Interviewer: The target is the urease accessory protein UreE from Alphaproteobacteria: MILIETVIGDMREPELAAQLHRLEHADAVDTVTLGSADLARRRLRVTSERGADVAIALPRDVVLFNGAVLQLDDSHALIVRAAPTDWLRIIPHGAAAALELGYHAGNLHWRVRFAGSELLVAMDGPRAAYRARIARLVDDGLVTIAETASA

The starting minibinder is: SNVTTEKAKFVKSTDDKEATIEFERIVTDESTTYTLKFVLKKKDKNGNYYVLEYEEVEATIPKGEDPKDNLGMFLGLFMGYMDRMNDFINQ

Computed backbone of the complex, before any changes:
């Protein structure tokens, strides 16, 4: 069992990124994949991608997020990856709207799939935040955000 | 069976960064499939690349269907990736 009581930092920080890069070459980076509900928790127990038993017990002022570094030493790292638990379905109305929607999705680094004439966006945070990024398109009637999120 | 495959690759790089967009169009009797792959890489000080971002998206348009909305989204996505590539390279 691995006990995690803190977050070391964000994997995008230069020093952490350099250390993680070396460990990736040594095949020594493990991952816990967490859905949005689990990212909101400060106490949980999960199995890592490589089968480690991980107990997380964080202080009130520490949060989990995509790219959080949980362990890091000379021979091993453990990071958090957010799993998409919900898909945002966006329906463009016409080719020009579709082009504009695709542009924003690409520019915003959204993970997407195409389903017919719909764009599916993997959400790793609140639906409202995603809607806000394309608010003009929605307000101008260029796209519609579908209400259903079912698979 | 008739299968036509077309590919294009767009690459930008600096001393320690590389960004790639790969485009593929596959035409069959039943459909046309467009694939777009976006990869951001960075070198460490030893000259070894590691992947920072990887995205791959596919759009399939059945034969006889109007492709306008799918092609619009696909072209838009490509343009967004191009801007992201330029931002990454110029940081």
């Amino acid at each position: 069992m691995i006990l995690i009581e803190t977050v070391i930092g964000d994997m995008r920080e230069p020093e952490l990124a350099a250390q993680l890069h070396r460990l990736e070459h040594a095949d020594a980076v493990d991952t816990v994949t967490l859905g949005s509900a689990d990212l909101a928790r400060r106490r949980l127990r999960v199995t890592s991608e490589r089968g480690a038993d991980v107990a997380i017990a964080l202080p009130r002022d520490v949060v989990l997020f995509n790219g959080a570094v949980l362990q890091l030493d000379d021979s091993h790292a453990l990071i958090v990856r957010a799993a998409p638990t919900d898909w945002l379905r966006i329906i463009p109305h016409g080719a020009a709207a579709a082009l504009e929607l695709g542009y924003h999705a690409g520019n915003l680094h959204w993970r997407v799939r195409f389903a017919g004439s719909e764009l599916l966006v993997a959400m790793d945070g609140p639906r409202a935040a995603y809607r806000a990024r394309i608010a003009r398109l929605v307000d101008d009637g260029l796209v519609t955000i579908a209400e259903t999120a079912s698979a | 069976s008739n299968v036509t495959t077309e590919k294009a690759k767009f690459v930008k790089s600096t001393d320690d960064k590389e960004a790639t967009i790969e485009f593929e169009r596959i035409v069959t009797d039943e459909s046309t499939t467009y694939t777009l792959k976006f990869v951001l890489k960075k070198k460490d000080k030893n000259g070894n690349y590691y992947v920072l971002e990887y995205e791959e998206v596919e759009a399939t348009i059945p034969k006889g269907e109007d492709p306008k909305d799918n092609l619009g989204m696909f072209l838009g996505l490509f343009m967004g990736y191009m801007d992201r590539m330029n931002d990454f390279i110029n940081q």

Designer: Every structure and binding outcome here is a computer prediction, with nothing measured at the bench.

Interviewer: The first mutant combines V57E and G80Y. Binder V57, on a strand, rests against target V112 and F114, while helical G80 grazes target Y103, G106 and N107. How does it fare?

Designer: It scores below the start, which remains the baseline. No reliable pose emerges, so I can only suspect that a charge beside hydrophobic residues, a bulky ring in a tight space, or both are responsible.

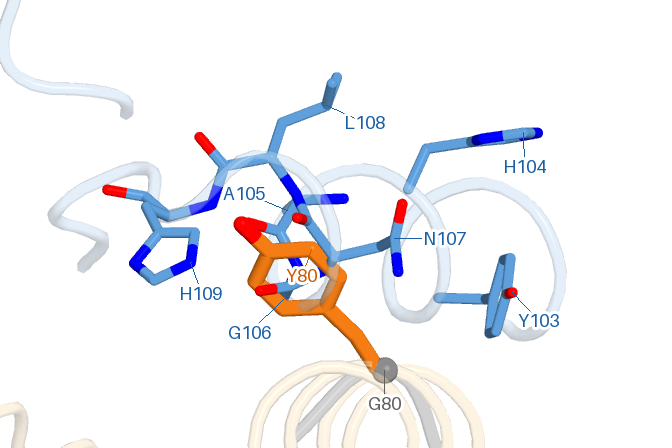
G80Y is overlaid on the starting pose near target Y103, G106 and N107, with the old residue gray, the new one orange and the target blue. The close-ups each come from a single predicted structure, whose polar contacts are dashed; the text goes by what most predictions agree on, which may be fewer bonds.

Interviewer: What about M73V? This methionine reaches from the binder's helix to target P92, A98, F114, S117, E118 and L119.

Designer: The mutant ranks far higher and becomes the baseline. Valine keeps target A98, F114 and L119, while binder N70 gains packing against target F114, and binder L77 against target G102. A compact hydrophobic side chain probably lets the helix settle closer.

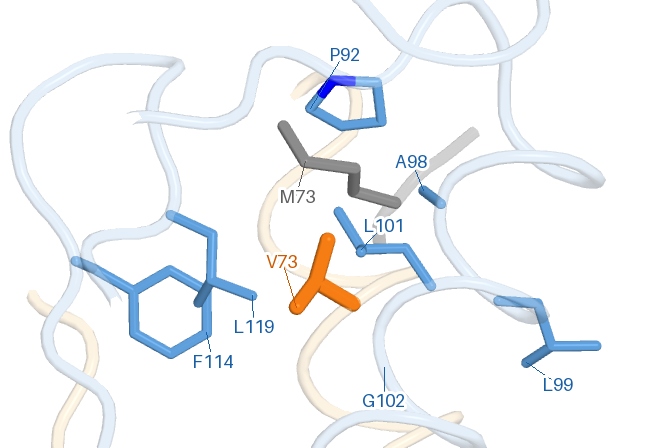
M73V is shown among target A98, F114 and L119.

Interviewer: Next, K68T with N70T, both in the helix. K68 has no lasting contact, and N70 touches target F114 and hydrogen-bonds to the backbone of target G116.

Designer: The pair outperforms the baseline in silico, and both are carried forward. Binder T68 meets target A95, and T70 stays against target F114 without the hydrogen bond. The added packing may help, though neither replacement can be credited alone.

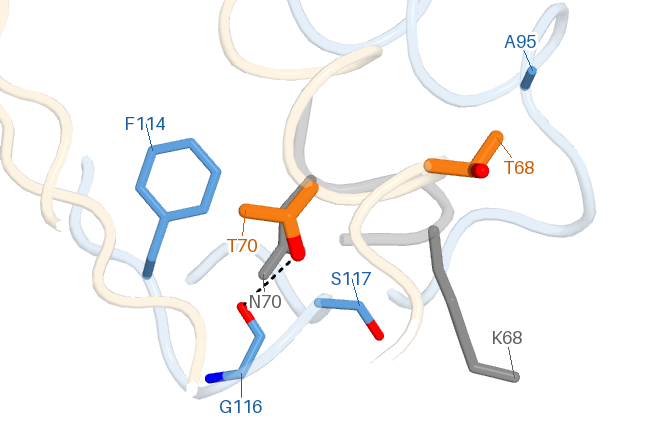
K68T and N70T appear beside target A95, F114 and G116.

Interviewer: And D69Q with T70H? In the same stretch of helix, D69 lies against target G94, and T70 against target F114.

Designer: The mutant scores about level, so the baseline stays. Glutamine hydrogen-bonds to the target backbone at P92 and G94, and histidine does so at G116. However, binder T68, L77 and D83 lose packing against target A95, F114 and Y103 respectively, so gains and losses may cancel.

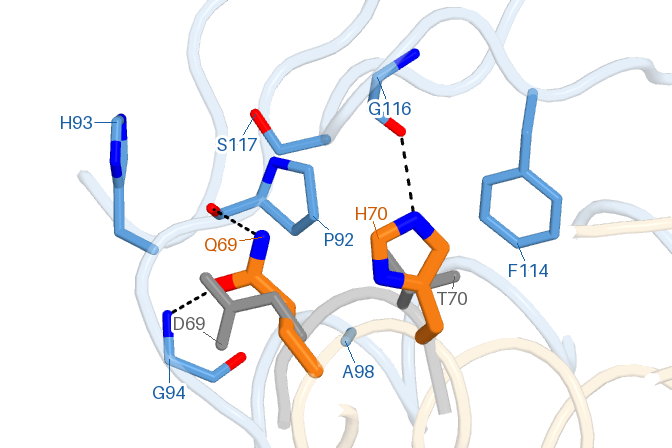
D69Q and T70H are drawn with target P92, G94, F114 and G116.

Interviewer: How about E55Q with L77H? Strand residue E55 only brushes target H109, W110 and R111. Helical L77 sits against target G102, A105, V112 and F114, with a backbone hydrogen bond to that glycine.

Designer: That is far inferior by the score. Glutamine bonds to the target backbone at H109, and histidine at G102 and G106, but histidine misses target F114, and binder residues 68 to 70 lose their packing. Hydrogen bonds seem a poor exchange for leucine's hydrophobic fit, although E55Q may contribute.

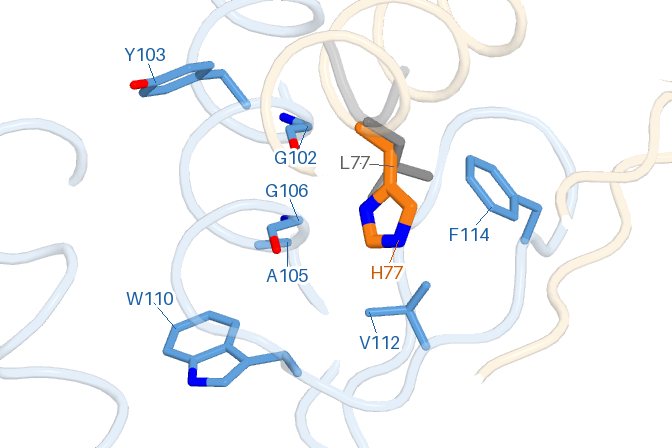
L77H is shown with target G102, A105, G106, V112 and F114.

Interviewer: What does A59F do? This strand alanine touches target F114.

Designer: It ranks lower than the baseline. Phenylalanine touches the same residue, so the contacts offer no explanation, though the space may be too small for a ring.

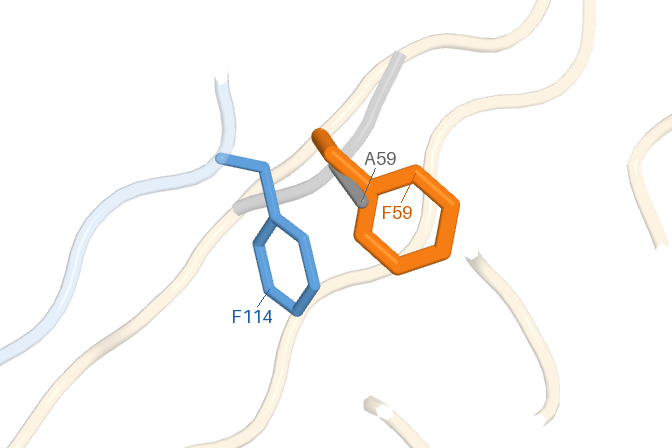
A59F appears next to target F114.

Interviewer: Take G80M with R84T, in the helix. G80 skims target Y103, G106 and N107. R84 lies along target N107 and H109, hydrogen-bonding to that histidine and to the backbone of target G106.

Designer: This mutant underperforms heavily in silico, and its placement is uncertain. Methionine may crowd the target helix, and threonine is probably too short to replace arginine's bonds, but the effects can't be separated.

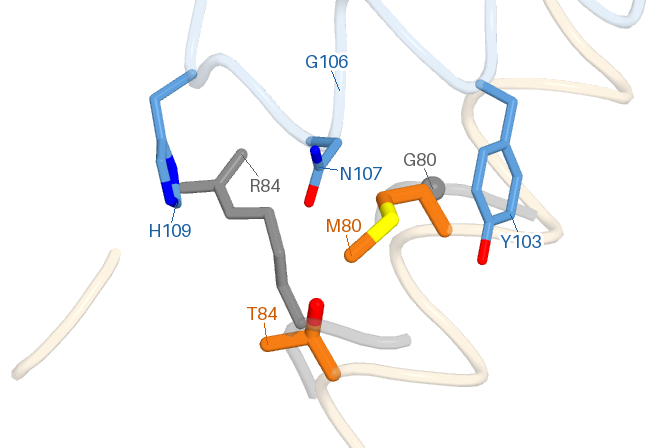
G80M and R84T are drawn near target Y103, G106, N107 and H109.

Interviewer: And L75I, where a leucine of the binder's helix meets target L99?

Designer: It ranks about the same, and leucine stays. Isoleucine keeps the contact, suggesting that either hydrophobic shape serves here.

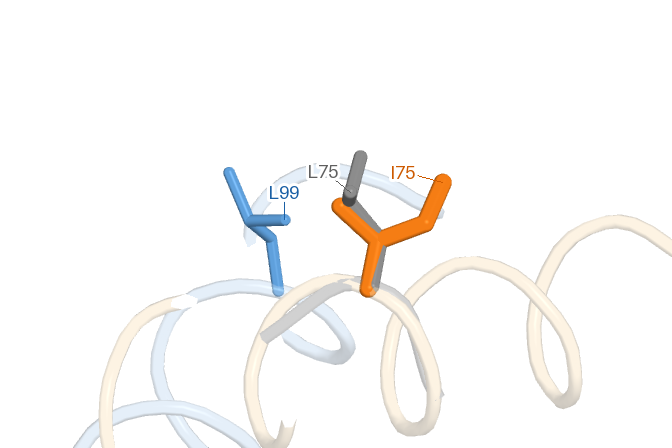
L75I is shown beside target L99.

Interviewer: What about G76H with L77M? Their helical backbones hydrogen-bond to those of target Y103 and G102 respectively, and the leucine also covers target A105, V112 and F114.

Designer: The mutant scores far below the baseline and yields no trustworthy pose. Backbones this close probably leave no room for histidine, though methionine could also fit poorly.

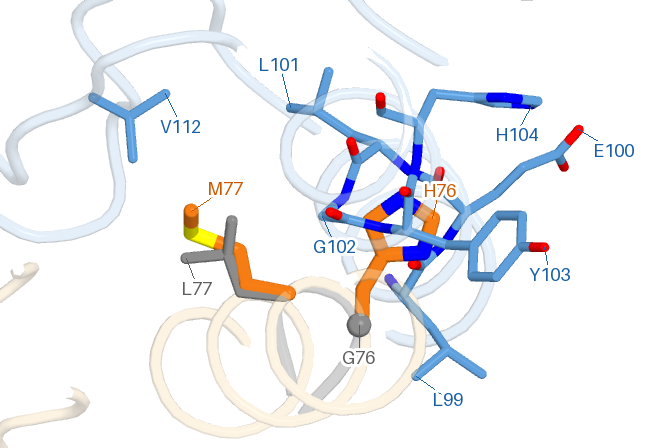
G76H and L77M are overlaid on the baseline pose near target L99, G102, Y103 and V112.

Interviewer: Next is E55D with T70Y. Binder E55 is at the fringe of target H109, W110 and R111, and binder T70 leans on target F114.

Designer: It is inferior by the score. Aspartate holds no stable contact. Tyrosine spreads over target F114, G116 and S117 and bonds to the glycine's backbone, but binder D69 loses target G94, and binder L77 loses target F114. The large ring may displace the helix, or the shorter acid may be the cost.

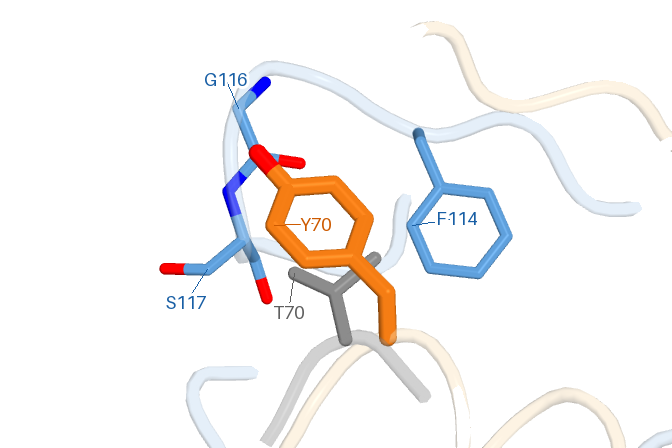
T70Y appears with target F114, G116 and S117.

Interviewer: How do E53D and Y81H fare? E53, on the strand, hardly reaches target H109, while helical Y81 rests on target G106.

Designer: Together they underperform in silico. Aspartate gains a hydrogen bond to target H109, and the new histidine still touches target G106, so the contacts leave the drop unexplained.

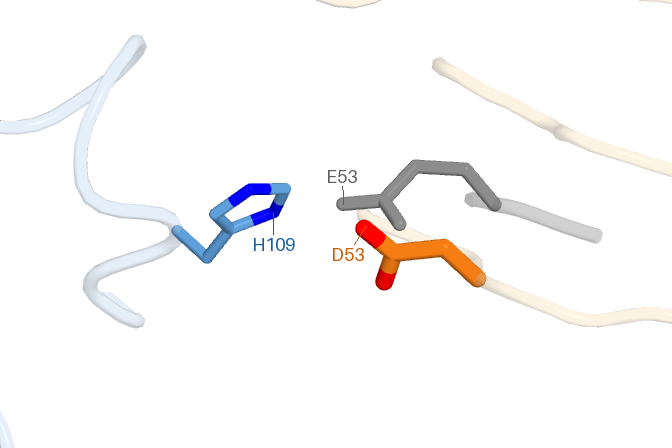
E53D is drawn beside target H109.

Interviewer: And D69I with Y81E? In the binder's helix, D69 touches target G94, and Y81 touches target G106.

Designer: This mutant scores above the baseline and takes its place. Isoleucine spans target P92, G94 and S117, while glutamate keeps target G106 and hydrogen-bonds to target H109. Binder E55 also settles against that histidine, although binder T68 loosens from target A95 and binder R84 loses its bond to target G106. Broader nonpolar packing, the new polar pairing, or both could explain the gain.

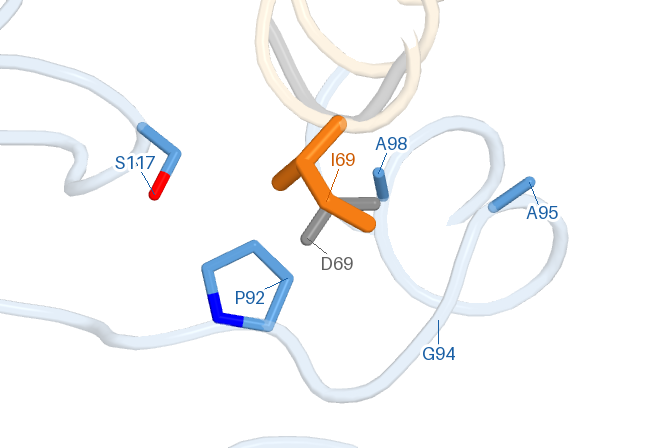
D69I is shown near target P92, G94 and S117, with the old binder overlaid on the new pose.

Interviewer: What happens with I69S, replacing the isoleucine that lies across target P92, G94 and S117?

Designer: It ranks lower. Serine makes only glancing contact with target P92, A98 and S117, even though binder T68 regains target A95. This suggests that nonpolar bulk is useful at position 69, consistent with polar glutamine bringing no net gain in its earlier pairing.

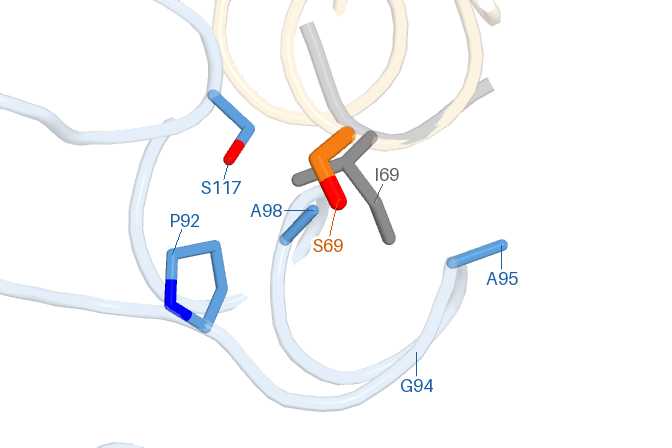
I69S appears among target P92, G94, A98 and S117.

Interviewer: Consider T68M with G80Y. Binder T68 now just brushes target A95, as binder G80 does target Y103, G106 and N107.

Designer: The mutant falls far below the baseline by the score. Both new side chains pack against those neighbors, and binder M79 reaches target L99. Yet the backbone hydrogen bonds from binder G76 and L77 disappear, as does binder E55's packing. Tyrosine likely wedges the helices apart. Every mutant that enlarges position 80 ranks lower, although none changes it alone.

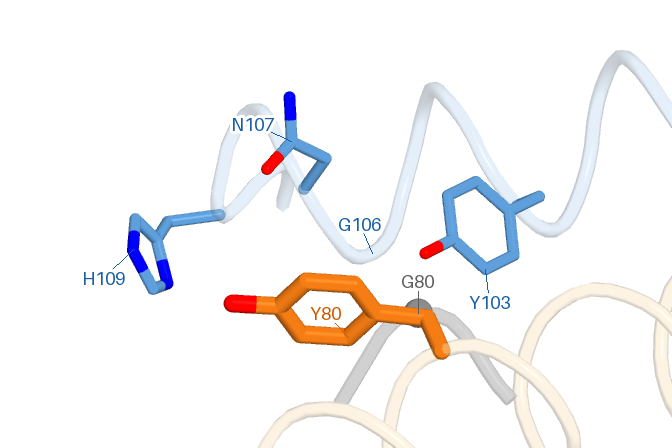
G80Y is drawn with target Y103, G106, N107 and H109.

Interviewer: And A59G with F74V? Both binder residues touch target F114, from the strand and the helix respectively.

Designer: It underperforms in silico by a wide margin. Valine still meets the target ring, but glycine scarcely does. Shrinking both probably leaves that ring poorly enclosed, and glycine may also weaken the strand.

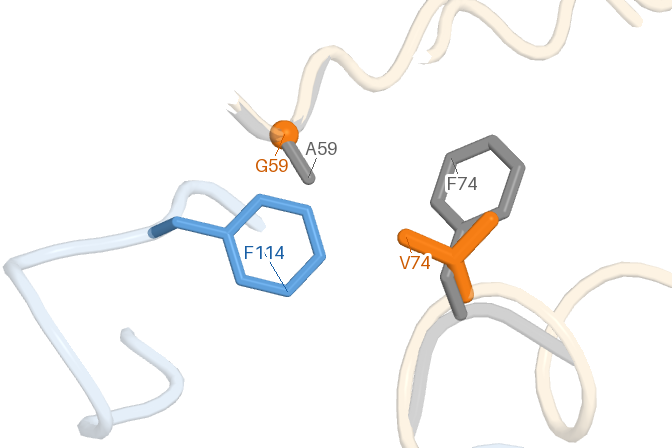
A59G and F74V are shown by target F114, with the old binder overlaid on the new pose.

Interviewer: Which design ranks highest overall?

Designer: The one carrying K68T, D69I, N70T, M73V and Y81E. It scores far above the start, and its interface is predicted with confidence. Its sequence is: SNVTTEKAKFVKSTDDKEATIEFERIVTDESTTYTLKFVLKKKDKNGNYYVLEYEEVEATIPKGEDPTITLGVFLGLFMGEMDRMNDFINQ

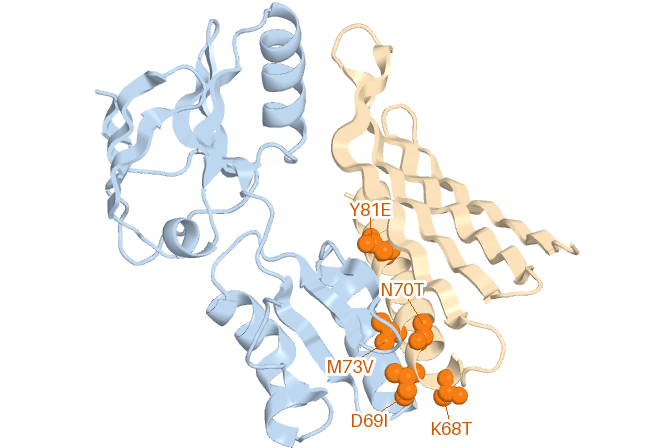
The whole final complex shows the target in pale blue and the binder in pale orange, with side chains that differ from the start as orange spheres.

Interviewer: So what does this target want from a binder?

Designer: The predictions favor a helix lying close against the target's helix, with glycine at binder positions 76 and 80 and backbone hydrogen bonds to target G102 and Y103. They favor a snug hydrophobic surround for target F114, built from binder V57, A59, V73, F74 and L77, with T70 alongside. Valine in place of methionine at 73 is the clearest single gain. Isoleucine suits binder position 69, and either leucine or isoleucine serves at 75. At the polar edge, the best model has binder E81 and R84 against target H109, and binder D83 bonded to target Y103.

The predictions disfavor a ring at binder position 59 and serine at 69. With less certainty, because the replacements come in pairs, they also disfavor bulk at 76 or 80, polar side chains at 57 or 77, and shrinking 59 and 74 together. Extra hydrogen bonds bring no predicted benefit when binder L77 loses its fit against target F114.